Substitutions in an antibody Fv against a Haloferacaceae MYM-type domain-containing protein

Target, an MYM-type domain-containing protein from Haloferacaceae (possibly a single domain of it): MPLSEYTGQSPLGNEDATVVRVVPHRLWQPGQTRTEACTNCGEELVLSEEHLLVVLEERGTRTRRYFSEESCIRAWLGEEKQD

Starting Fv, with VH and VL each numbered sequentially: VH: EVQLVESGGGLVKPGGSLRLSCAASGYTFTSHDMHWVRQAPGKGLEWIGYINFYSGKTHYNEKFKTRFTISVDKAKNSAYLQMNSLRAEDTAVYYCTREGQTSFSFDYWGQGTLVTVSS VL: DIQMTQSPSSLSASVGDRVTITCRASEDIKDSLAWYQQKPGKVPKLLIYDAEILQTGVPSRFSGTGSGTDYTLTISSLQPEDVATYFCQQSSSTKFTFGQGTKLEIK

The predicted pose of the binder on its target:
């Protein structure tokens, strides 16, 4: 699975952080609209619409990072030039 | 359907060792972290540790870190808990449980396997 | 390590009552909080994750609220089948911890 290839990688410039997993994500809750910014490009993401979720661990803490598309994840990891 | 089946429990003397197995089926094994949790008779739940199946990275409750080791066999869709230097207080039902991909929570549990540590 | 403290340790309530159980973390867990139900003789069952999201198949009388260090599980109208021990659990740390449990009984 291509998204599993990111597991174990670290974001560019942050060797203390490690990707635990990357999944397609959509969060719907009645009466709520939740938004987040893409970690790489800053685009506003409406979480009830499909996006990518990265589970990250850093110094014993688990966090979520949100991304609009896979190319943003690659840029954030430093694997390729940002498209 | 998701199924988790523990095995390997039984009676063991203090100071002994035991290896528990957790056979998983019904889902993509490498897309979910596997945890071990125990429950002593009449007591609450105690988290032991987990393993990321893809990377093999582990995290442990410090209480168990020197005596317990979690591992996986991807070819068998199985996780293991190696327990060494067992003590009477290690008597418990041991569960394997799966972490949901987006929930950070234990969405499926095995039925548990009883470990009894007694002379 | 993050300590999770539940209150009360036990309670009795009547069918139809509104029941609340609280869980306090020793530090901010950023809503990474789950609630589990364990009926007598059964394995634990996930009820709520991320503090407030109801797991599929869980009755709507269960709800979760809270933020930071203080979280609450609510049963809006207690049913006989809700007799169980309830556990909270944090997943903010890579070292997960459970609360000590709350035993709920029917009067």
């Amino acid at each position: 699975m291509p998204l599993s290839e990111y597991t174990g990688q670290s974001p560019l410039g942050n060797e203390d952080a490690t990707v635990v997993r990357v999944v397609p994500h959509r969060l719907w809750q009645p009466g709520q609209t939740r938004t987040e910014a893409c970690t790489n490009c800053g685009e506003e993401l409406v979480l009830s619409e499909e996006h990518l979720l990265v589970v990250l661990e850093e110094r014993g803490t688990r966090t979520r990072r949100y991304f609009s598309e896979e190319s943003c994840i690659r840029a954030w990891l430093g694997e390729e030039k940002q498209d | 359907e998701v199924q988790l089946v523990e095995s390997g429990g039984g009676l063991v003397k203090p100071g002994g060792s035991l290896r528990l197995s957790c056979a998983a089926s019904g889902y993509t094994f490498t897309s979910h972290d596997m945890h071990w949790v125990r429950q002593a008779p009449g007591k609450g739940l105690e988290w032991i540790g987990y393993i990321n199946f893809y990377s093999g990275k582990t995290h442990y409750n410090e209480k168990f870190k020197t005596r317990f080791t979690i591992s996986v066999d991807k070819a068998k869709n199985s996780a293991y808990l190696q327990m060494n230097s067992l003590r009477a207080e290690d008597t418990a039902v041991y569960y394997c449980t799966r972490e949901g991909q987006t929930s950070f929570s234990f969405d499926y549990w095995g039925q548990g396997t009883l470990v009894t540590v007694s002379s | 390590d993050i300590q999770m403290t539940q209150s009360p340790s036990s309670l009795s309530a009547s069918v139809g009552d509104r029941v609340t159980i609280t869980c306090r973390a020793s530090e901010d867990i950023k809503d990474s909080l789950a609630w589990y139900q364990q009926k007598p003789g059964k394995v634990p069952k996930l009820l709520i994750y991320d503090a407030e999201i109801l797991q599929t198949g869980v009755p709507s009388r269960f709800s979760g609220t809270g933020s930071g260090t203080d979280y609450t599980l609510t049963i809006s109208s207690l049913q006989p089948e809700d007799v169980a021990t309830y556990f909270c659990q944090q997943s903010s740390s890579t070292k997960f911890t459970f609360g000590q449990g709350t035993k709920l009984e029917i009067k």

Every structure and every effect on binding described here was computed from a model of the interface, and none was measured.

1. Carrying D to Y at VH position 33 and E to N at VH position 99, the binder was predicted to attach far less firmly than the starting design. VH D33 had formed a salt bridge with target R21, and VH E99 with target R21 and R62. The mutant could not be placed reliably on the target. Leaving these arginines without their acidic partners was a plausible cause.

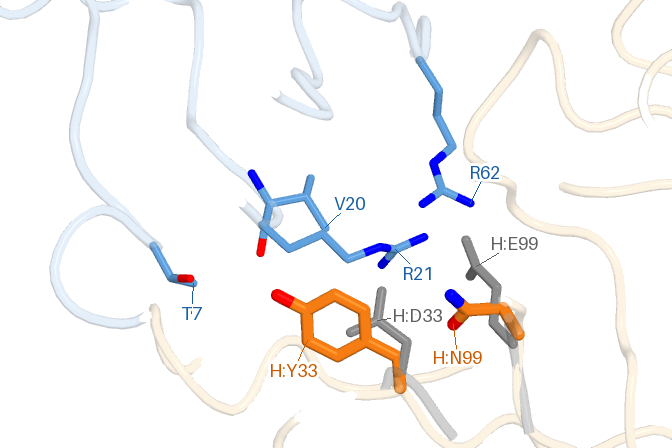
VH D to Y at position 33 and E to N at position 99, laid onto the earlier pose, with old side chains gray, new ones orange, and target T7, V20, R21 and R62 blue. Throughout, dashed lines are the polar contacts of just the one model drawn; the discussion ignores those that don't recur across predictions.

2. The bottom line on T to H at VL position 94 and F to D at VL position 96 was poorer predicted binding than the starting design. VL H94 kept the backbone hydrogen bond to target G60 but lost the threonine's packing against target E57 and R62. VL F96 had also rested on R62, whereas the aspartate found no steady partner, and VH K57 and H59 lost their bonds to target E57. An acid placed near an arginine did not automatically make a salt bridge.

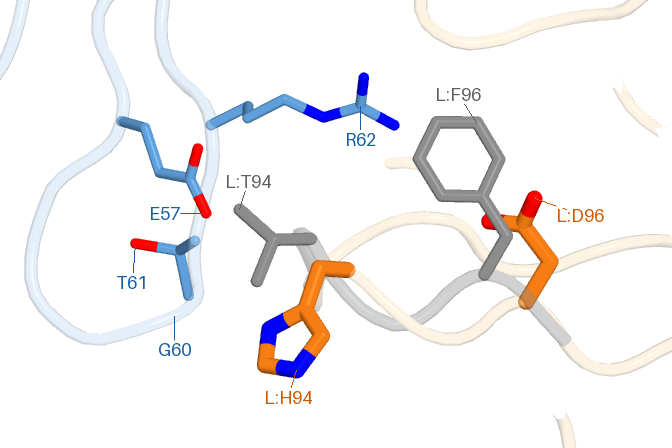
VL T to H at position 94 and F to D at position 96, with target E57, G60, T61 and R62.

3. Given F to Y at VH position 104 and T to S at VL position 94, the binder was expected to bind about as well as before. The tyrosine ring lay against target V55 and R64, as the phenylalanine had. The serine kept the backbone bond to target G60, though it no longer reached E57 or R62. These conservative substitutions seemed tolerated, but the starting Fv remained the best design so far.

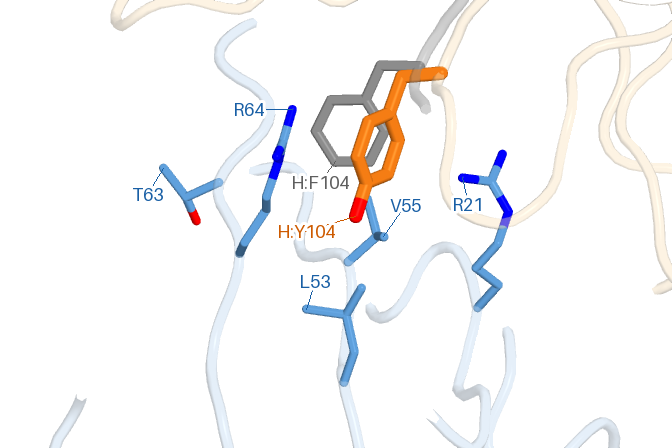
VH F to Y at position 104, with target R21, L53, V55, T63 and R64.

4. With D to Y at VH position 33 and T to F at VL position 94, the binder was predicted to hold the target far less firmly. The substitutions removed an acid paired with target R21 and put a bulky ring where threonine had fitted against target E57, G60 and R62. No dependable binding arrangement emerged, so lost charge and crowding remained only possible explanations.

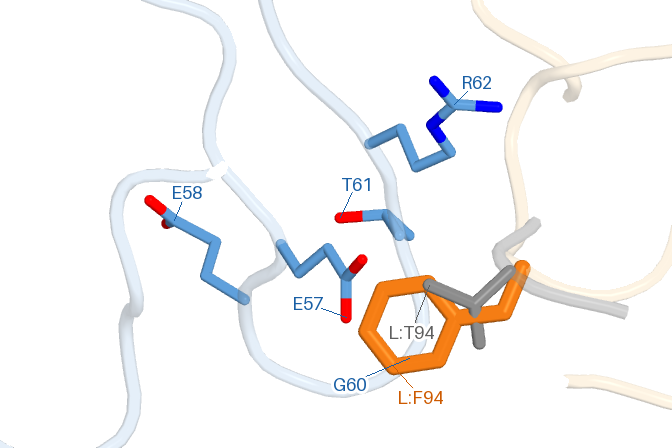
VL T to F at position 94, with target E57, E58, G60, T61 and R62.

5. For E to W at VH position 99 and F to Q at VH position 104, the computed verdict was much poorer binding. VH E99 had paired with target R21 and R62, while VH F104 had covered target V55 and R64. The mutant's position on the target was uncertain, probably because tryptophan could not supply the charge, or glutamine the broad nonpolar face.

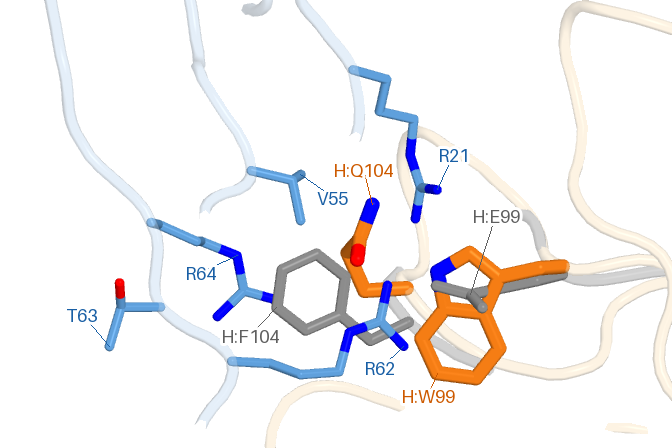
VH F to Q at position 104 and E to W at position 99, laid onto the earlier pose, with target R21, V55, R62 and R64.

6. Once given F to R at VH position 104 and F to L at VL position 96, the binder was expected to bind far worse. The VH ring had lain against target V55 and R64, and the VL ring against target R62. The mutant yielded no trustworthy complex. An added positive charge among the target's arginines may have been repelled, although its effect could not be separated from the leucine's.

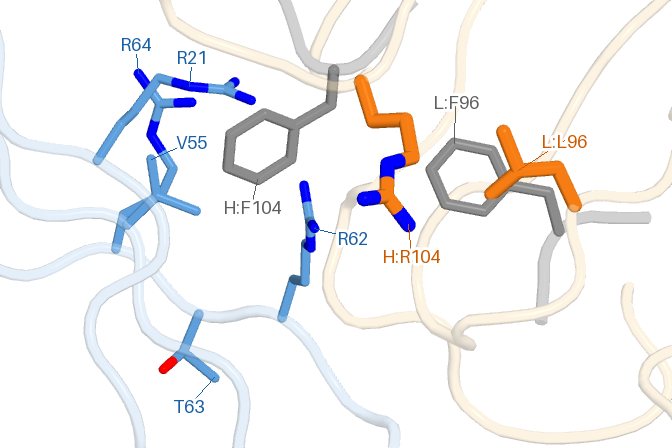
VH F to R at position 104 and VL F to L at position 96, with target R21, V55, R62 and R64.

7. Carrying Y to L at VH position 50 and Y to R at VH position 54, the binder was predicted to attach with about equal firmness. VH position 50 only grazed the target with either residue. VH R54 preserved the packing against target S4 and T7, adding a hydrogen bond to the S4 backbone and a salt bridge with target E5. Contacts lost by VL S93 and T94 may have offset these gains, and the starting design stayed in place.

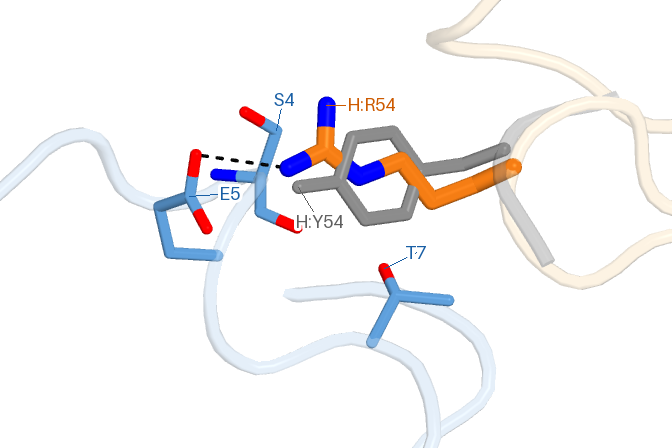
VH Y to R at position 54, with target S4, E5 and T7.

8. The bottom line on S to N at VH position 103 and S to K at VL position 92 was improved predicted binding. VL K92 kept the backbone hydrogen bond to target R62, and the longer residue also lay against target T61. VH N103, like the serine, only brushed target R64. Nearby, VH F104 gained packing against target R62 and T63, while VL S93 and F96 loosened their contacts. Neither substitution was tested alone, and both were carried forward in the best design so far.

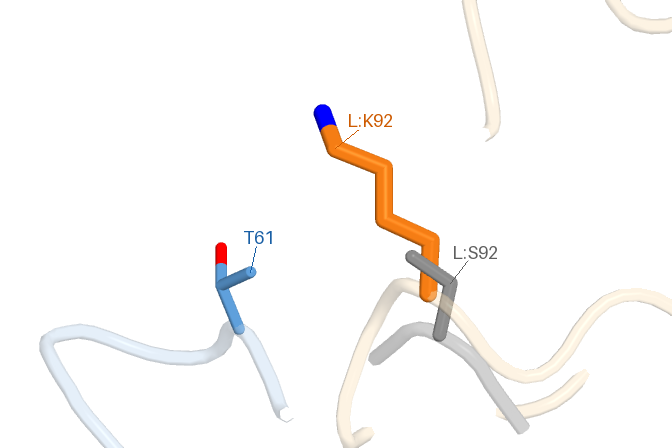
VL S to K at position 92, with target T61.

9. Given E to D at VL position 52 and F to Y at VL position 96, the binder was expected to bind better than mutant 8. VL D52 retained the glutamate's salt bridge with target R34, though not its backbone bond to target Q29. VL F96 had by now only skimmed target R62, whereas tyrosine, with its added hydroxyl, hydrogen-bonded to it. VH G100 and VL T94 also gained hydrogen bonds, to target R21 and G60 respectively. These bonds plausibly helped, but the credit belonged to the pair of substitutions, and this mutant became the best design so far.

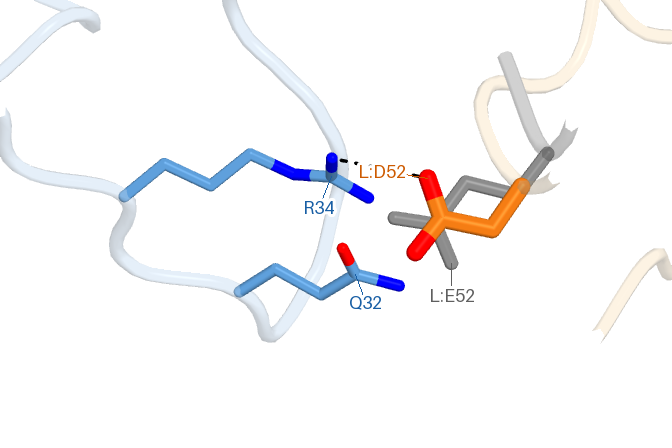
VL E to D at position 52, with target Q32 and R34.

10. With S to T at VH position 55 and I to L at VL position 53, the binder was predicted to attach about as firmly as mutant 9. VH T55 just reached target T7, where serine had made no steady contact. VL L53 lay against target L27, Q29 and R34 as isoleucine had, suggesting that this patch accepted either aliphatic shape. Neither substitution was kept.

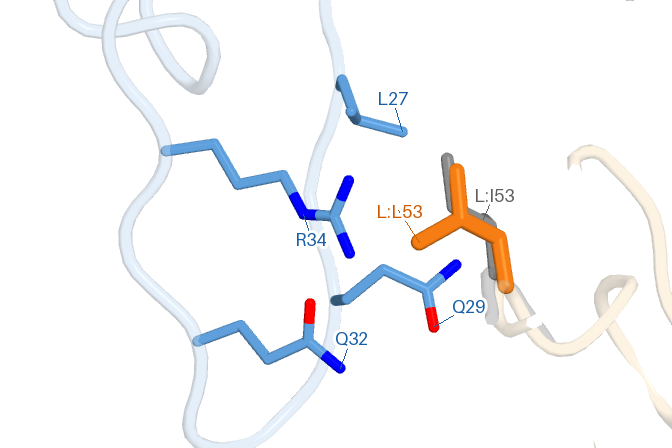
VL I to L at position 53, with target L27, Q29, Q32 and R34.

11. For E to G at VH position 99 and T to P at VH position 102, the computed result was far poorer binding than mutant 9. Glycine removed the acid that paired with target R21 and R62. VH T102 had rested on target H25 and bonded to target R64 through its backbone. No reliable complex was obtained. Besides the lost charge, a flexible glycine and a rigid proline may have reshaped this loop, CDR-H3.

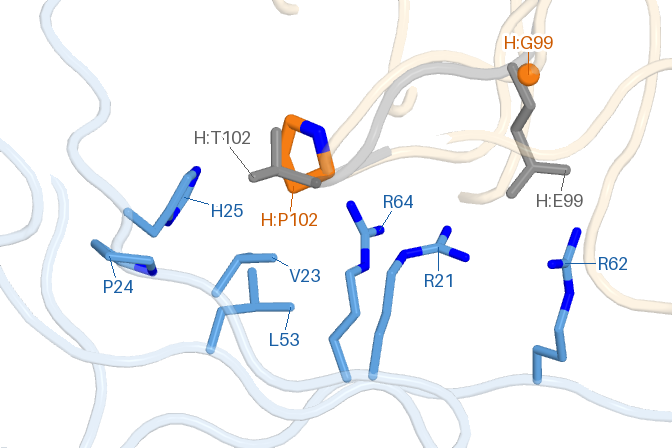
VH T to P at position 102 and E to G at position 99, laid onto the earlier pose, with target R21, H25, R62 and R64.

12. Given E to Y at VH position 99 and T to I at VH position 102, the binder was expected to bind far worse. The glutamate's salt bridges to target R21 and R62 were no longer possible, and the placement was too uncertain to show whether isoleucine took over the threonine's contact with target H25. Every neutral replacement for VH E99 had now fared badly, which pointed to a need for its charge, although each came with a second substitution.

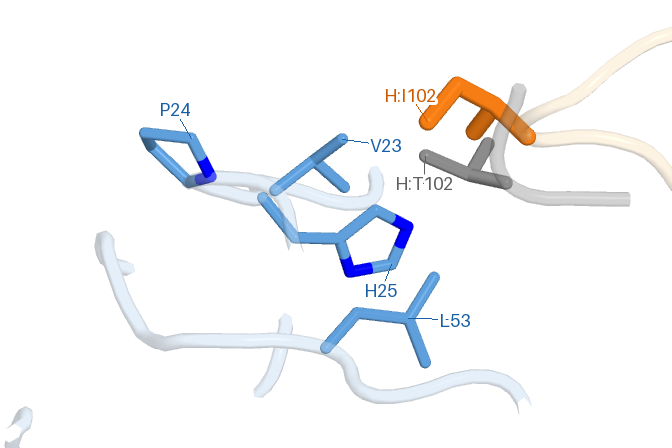
VH T to I at position 102, with target V23, P24, H25 and L53.

13. Carrying Y to F at VL position 49 and D to G at VL position 50, the binder was predicted to attach less firmly than the best design so far. Either ring at VL position 49, in the framework, made only glancing contact with target L27. VL D50 had formed a salt bridge with target R64, while glycine made no lasting contact, so the lost charge pair was the likelier cause.

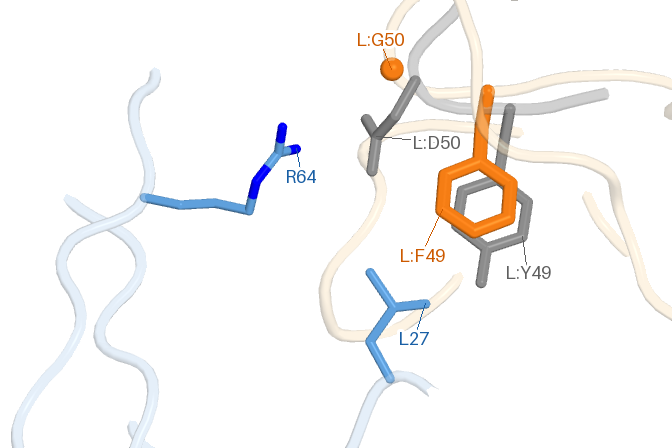
VL D to G at position 50 and Y to F at position 49, with target L27 and R64.

14. The bottom line on E to D at VH position 99 and I to W at VL position 53 was much poorer predicted binding. VH D99 still paired with target R21 and R62. VL W53 stayed against target L27 and Q29 but met Q32 in place of R34, and VL D52 lost its salt bridge to R34. The large ring may have disturbed that patch, or the shorter acid may have strained the fit. Keeping the charge at VH position 99 was no guarantee.

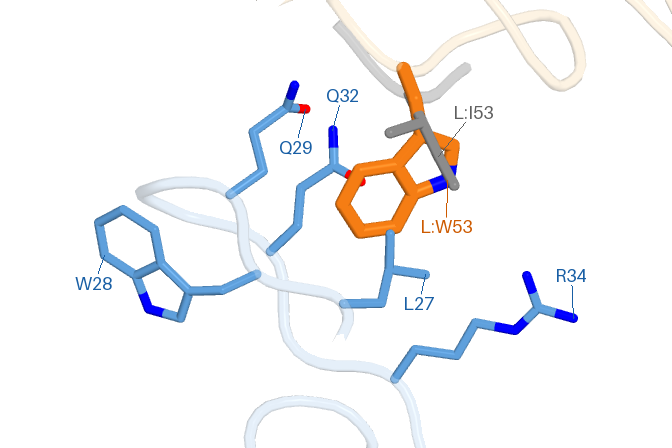
VL I to W at position 53, with target L27, W28, Q29, Q32 and R34.

15. Once given N to D at VH position 103 and T to D at VL position 94, the binder was expected to bind worse than mutant 9. VH position 103 stayed at the margin of the interface. VL T94 had fitted against target E57, G60, T61 and R62. The aspartate kept its packing and backbone bond only at G60 and brought a negative charge close to target E57, so both repulsion and lost packing probably contributed.

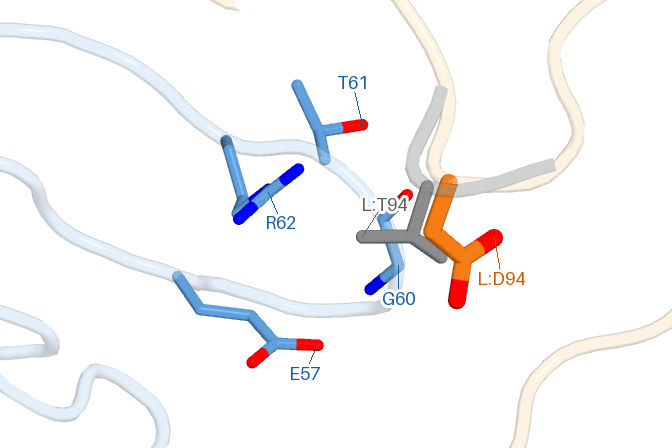
VL T to D at position 94, with target E57, G60, T61 and R62.

16. With N to A at VH position 52 and T to L at VH position 102, the binder was predicted to hold the target less firmly. Alanine gave up the asparagine's faint contact with target V20, which VH Y54 now lay against. VH L102 preserved the contacts with target H25 and R64 and added packing against target V23, while VL I53 drew away from target R34. These mixed changes did not clearly explain the decline.

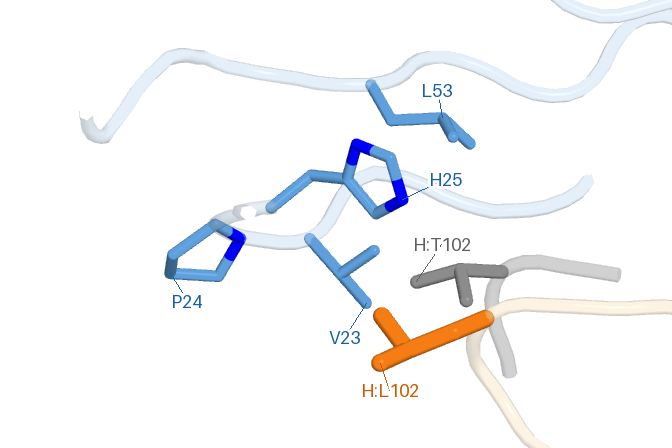
VH T to L at position 102, with target V23, P24, H25 and L53.

17. For N to K at VH position 52 and Q to P at VH position 101, the computed verdict was far poorer binding. VH K52 formed a salt bridge with target E57, where asparagine had only grazed target V20. VH Q101, however, had bonded to target R21 through its backbone and lain against target V23, and proline scarcely reached either. Its constrained backbone may have cost more than the new salt bridge returned.

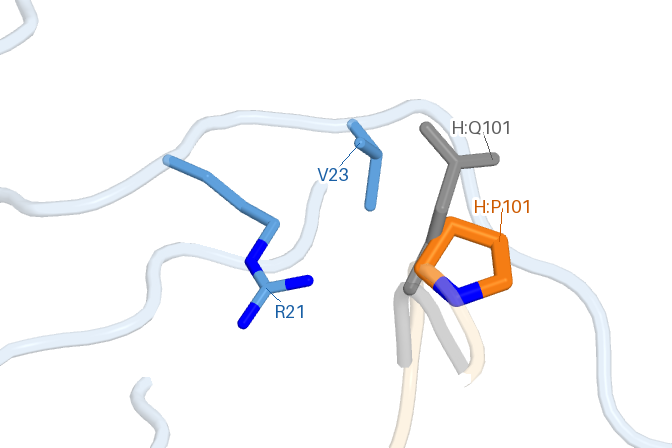
VH Q to P at position 101, with target R21 and V23.

18. Given Q to R at VH position 101 and N to G at VH position 103, the binder was expected to bind far worse than the best design so far. VH R101 kept the glutamine's contacts with target R21 and V23, VH position 103 remained peripheral, and VH Y50 and T102 even gained contacts. The contacts therefore did not explain the result. Positive charge near target R21 and a floppier loop were both possible causes.

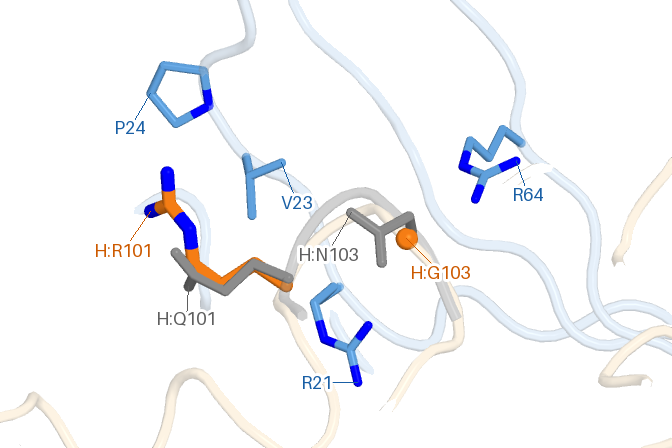
VH Q to R at position 101 and N to G at position 103, with target R21, V23, P24 and R64.

The best design overall was mutant 9, which combined S to N at VH position 103 with E to D at VL position 52, S to K at VL position 92 and F to Y at VL position 96. It was predicted to bind far better than the starting Fv, and its interface was modelled with moderate confidence.

Final design: VH: EVQLVESGGGLVKPGGSLRLSCAASGYTFTSHDMHWVRQAPGKGLEWIGYINFYSGKTHYNEKFKTRFTISVDKAKNSAYLQMNSLRAEDTAVYYCTREGQTNFSFDYWGQGTLVTVSS VL: DIQMTQSPSSLSASVGDRVTITCRASEDIKDSLAWYQQKPGKVPKLLIYDADILQTGVPSRFSGTGSGTDYTLTISSLQPEDVATYFCQQSKSTKYTFGQGTKLEIK

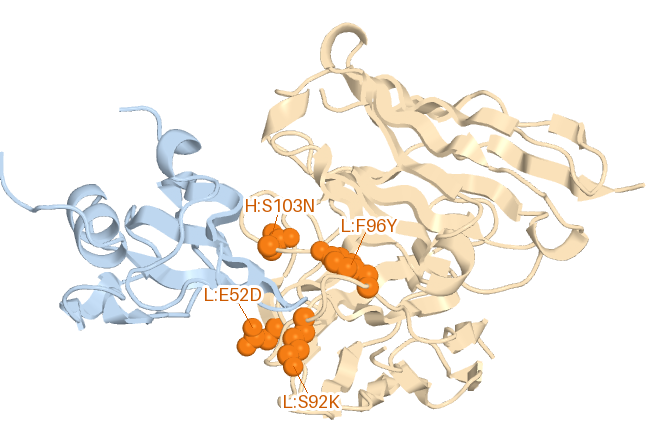
The whole final complex, with the target pale blue, the binder pale orange and the side chains that differ from the start as orange spheres.

The predictions favored a binder that met the target's arginines with well-placed acids: VH D33 and E99 for R21 and R62, VL D50 for R64, and VL D52 for R34. VH K57 supplied the opposite charge for target E57. Around these pairs they favored an aromatic ring at VH position 104 against target V55 and R64, a medium aliphatic residue at VL position 53 against target L27 and Q29, and a small neutral residue at VL position 94 beside target G60. VH G100, Q101 and T102 held target R21 and R64 through backbone hydrogen bonds. The predicted gains came from paired substitutions that left this core intact, including a tyrosine at VL position 96 that could hydrogen-bond to target R62.

The predictions disfavored removing the acids at VH positions 33 and 99 or VL position 50, putting proline, glycine or arginine into the tested CDR-H3 positions, placing aspartate at VL position 94 or 96, and adding bulky rings at VL position 53 or 94. Because substitutions always came in pairs, each of these preferences at a single position remained an inference.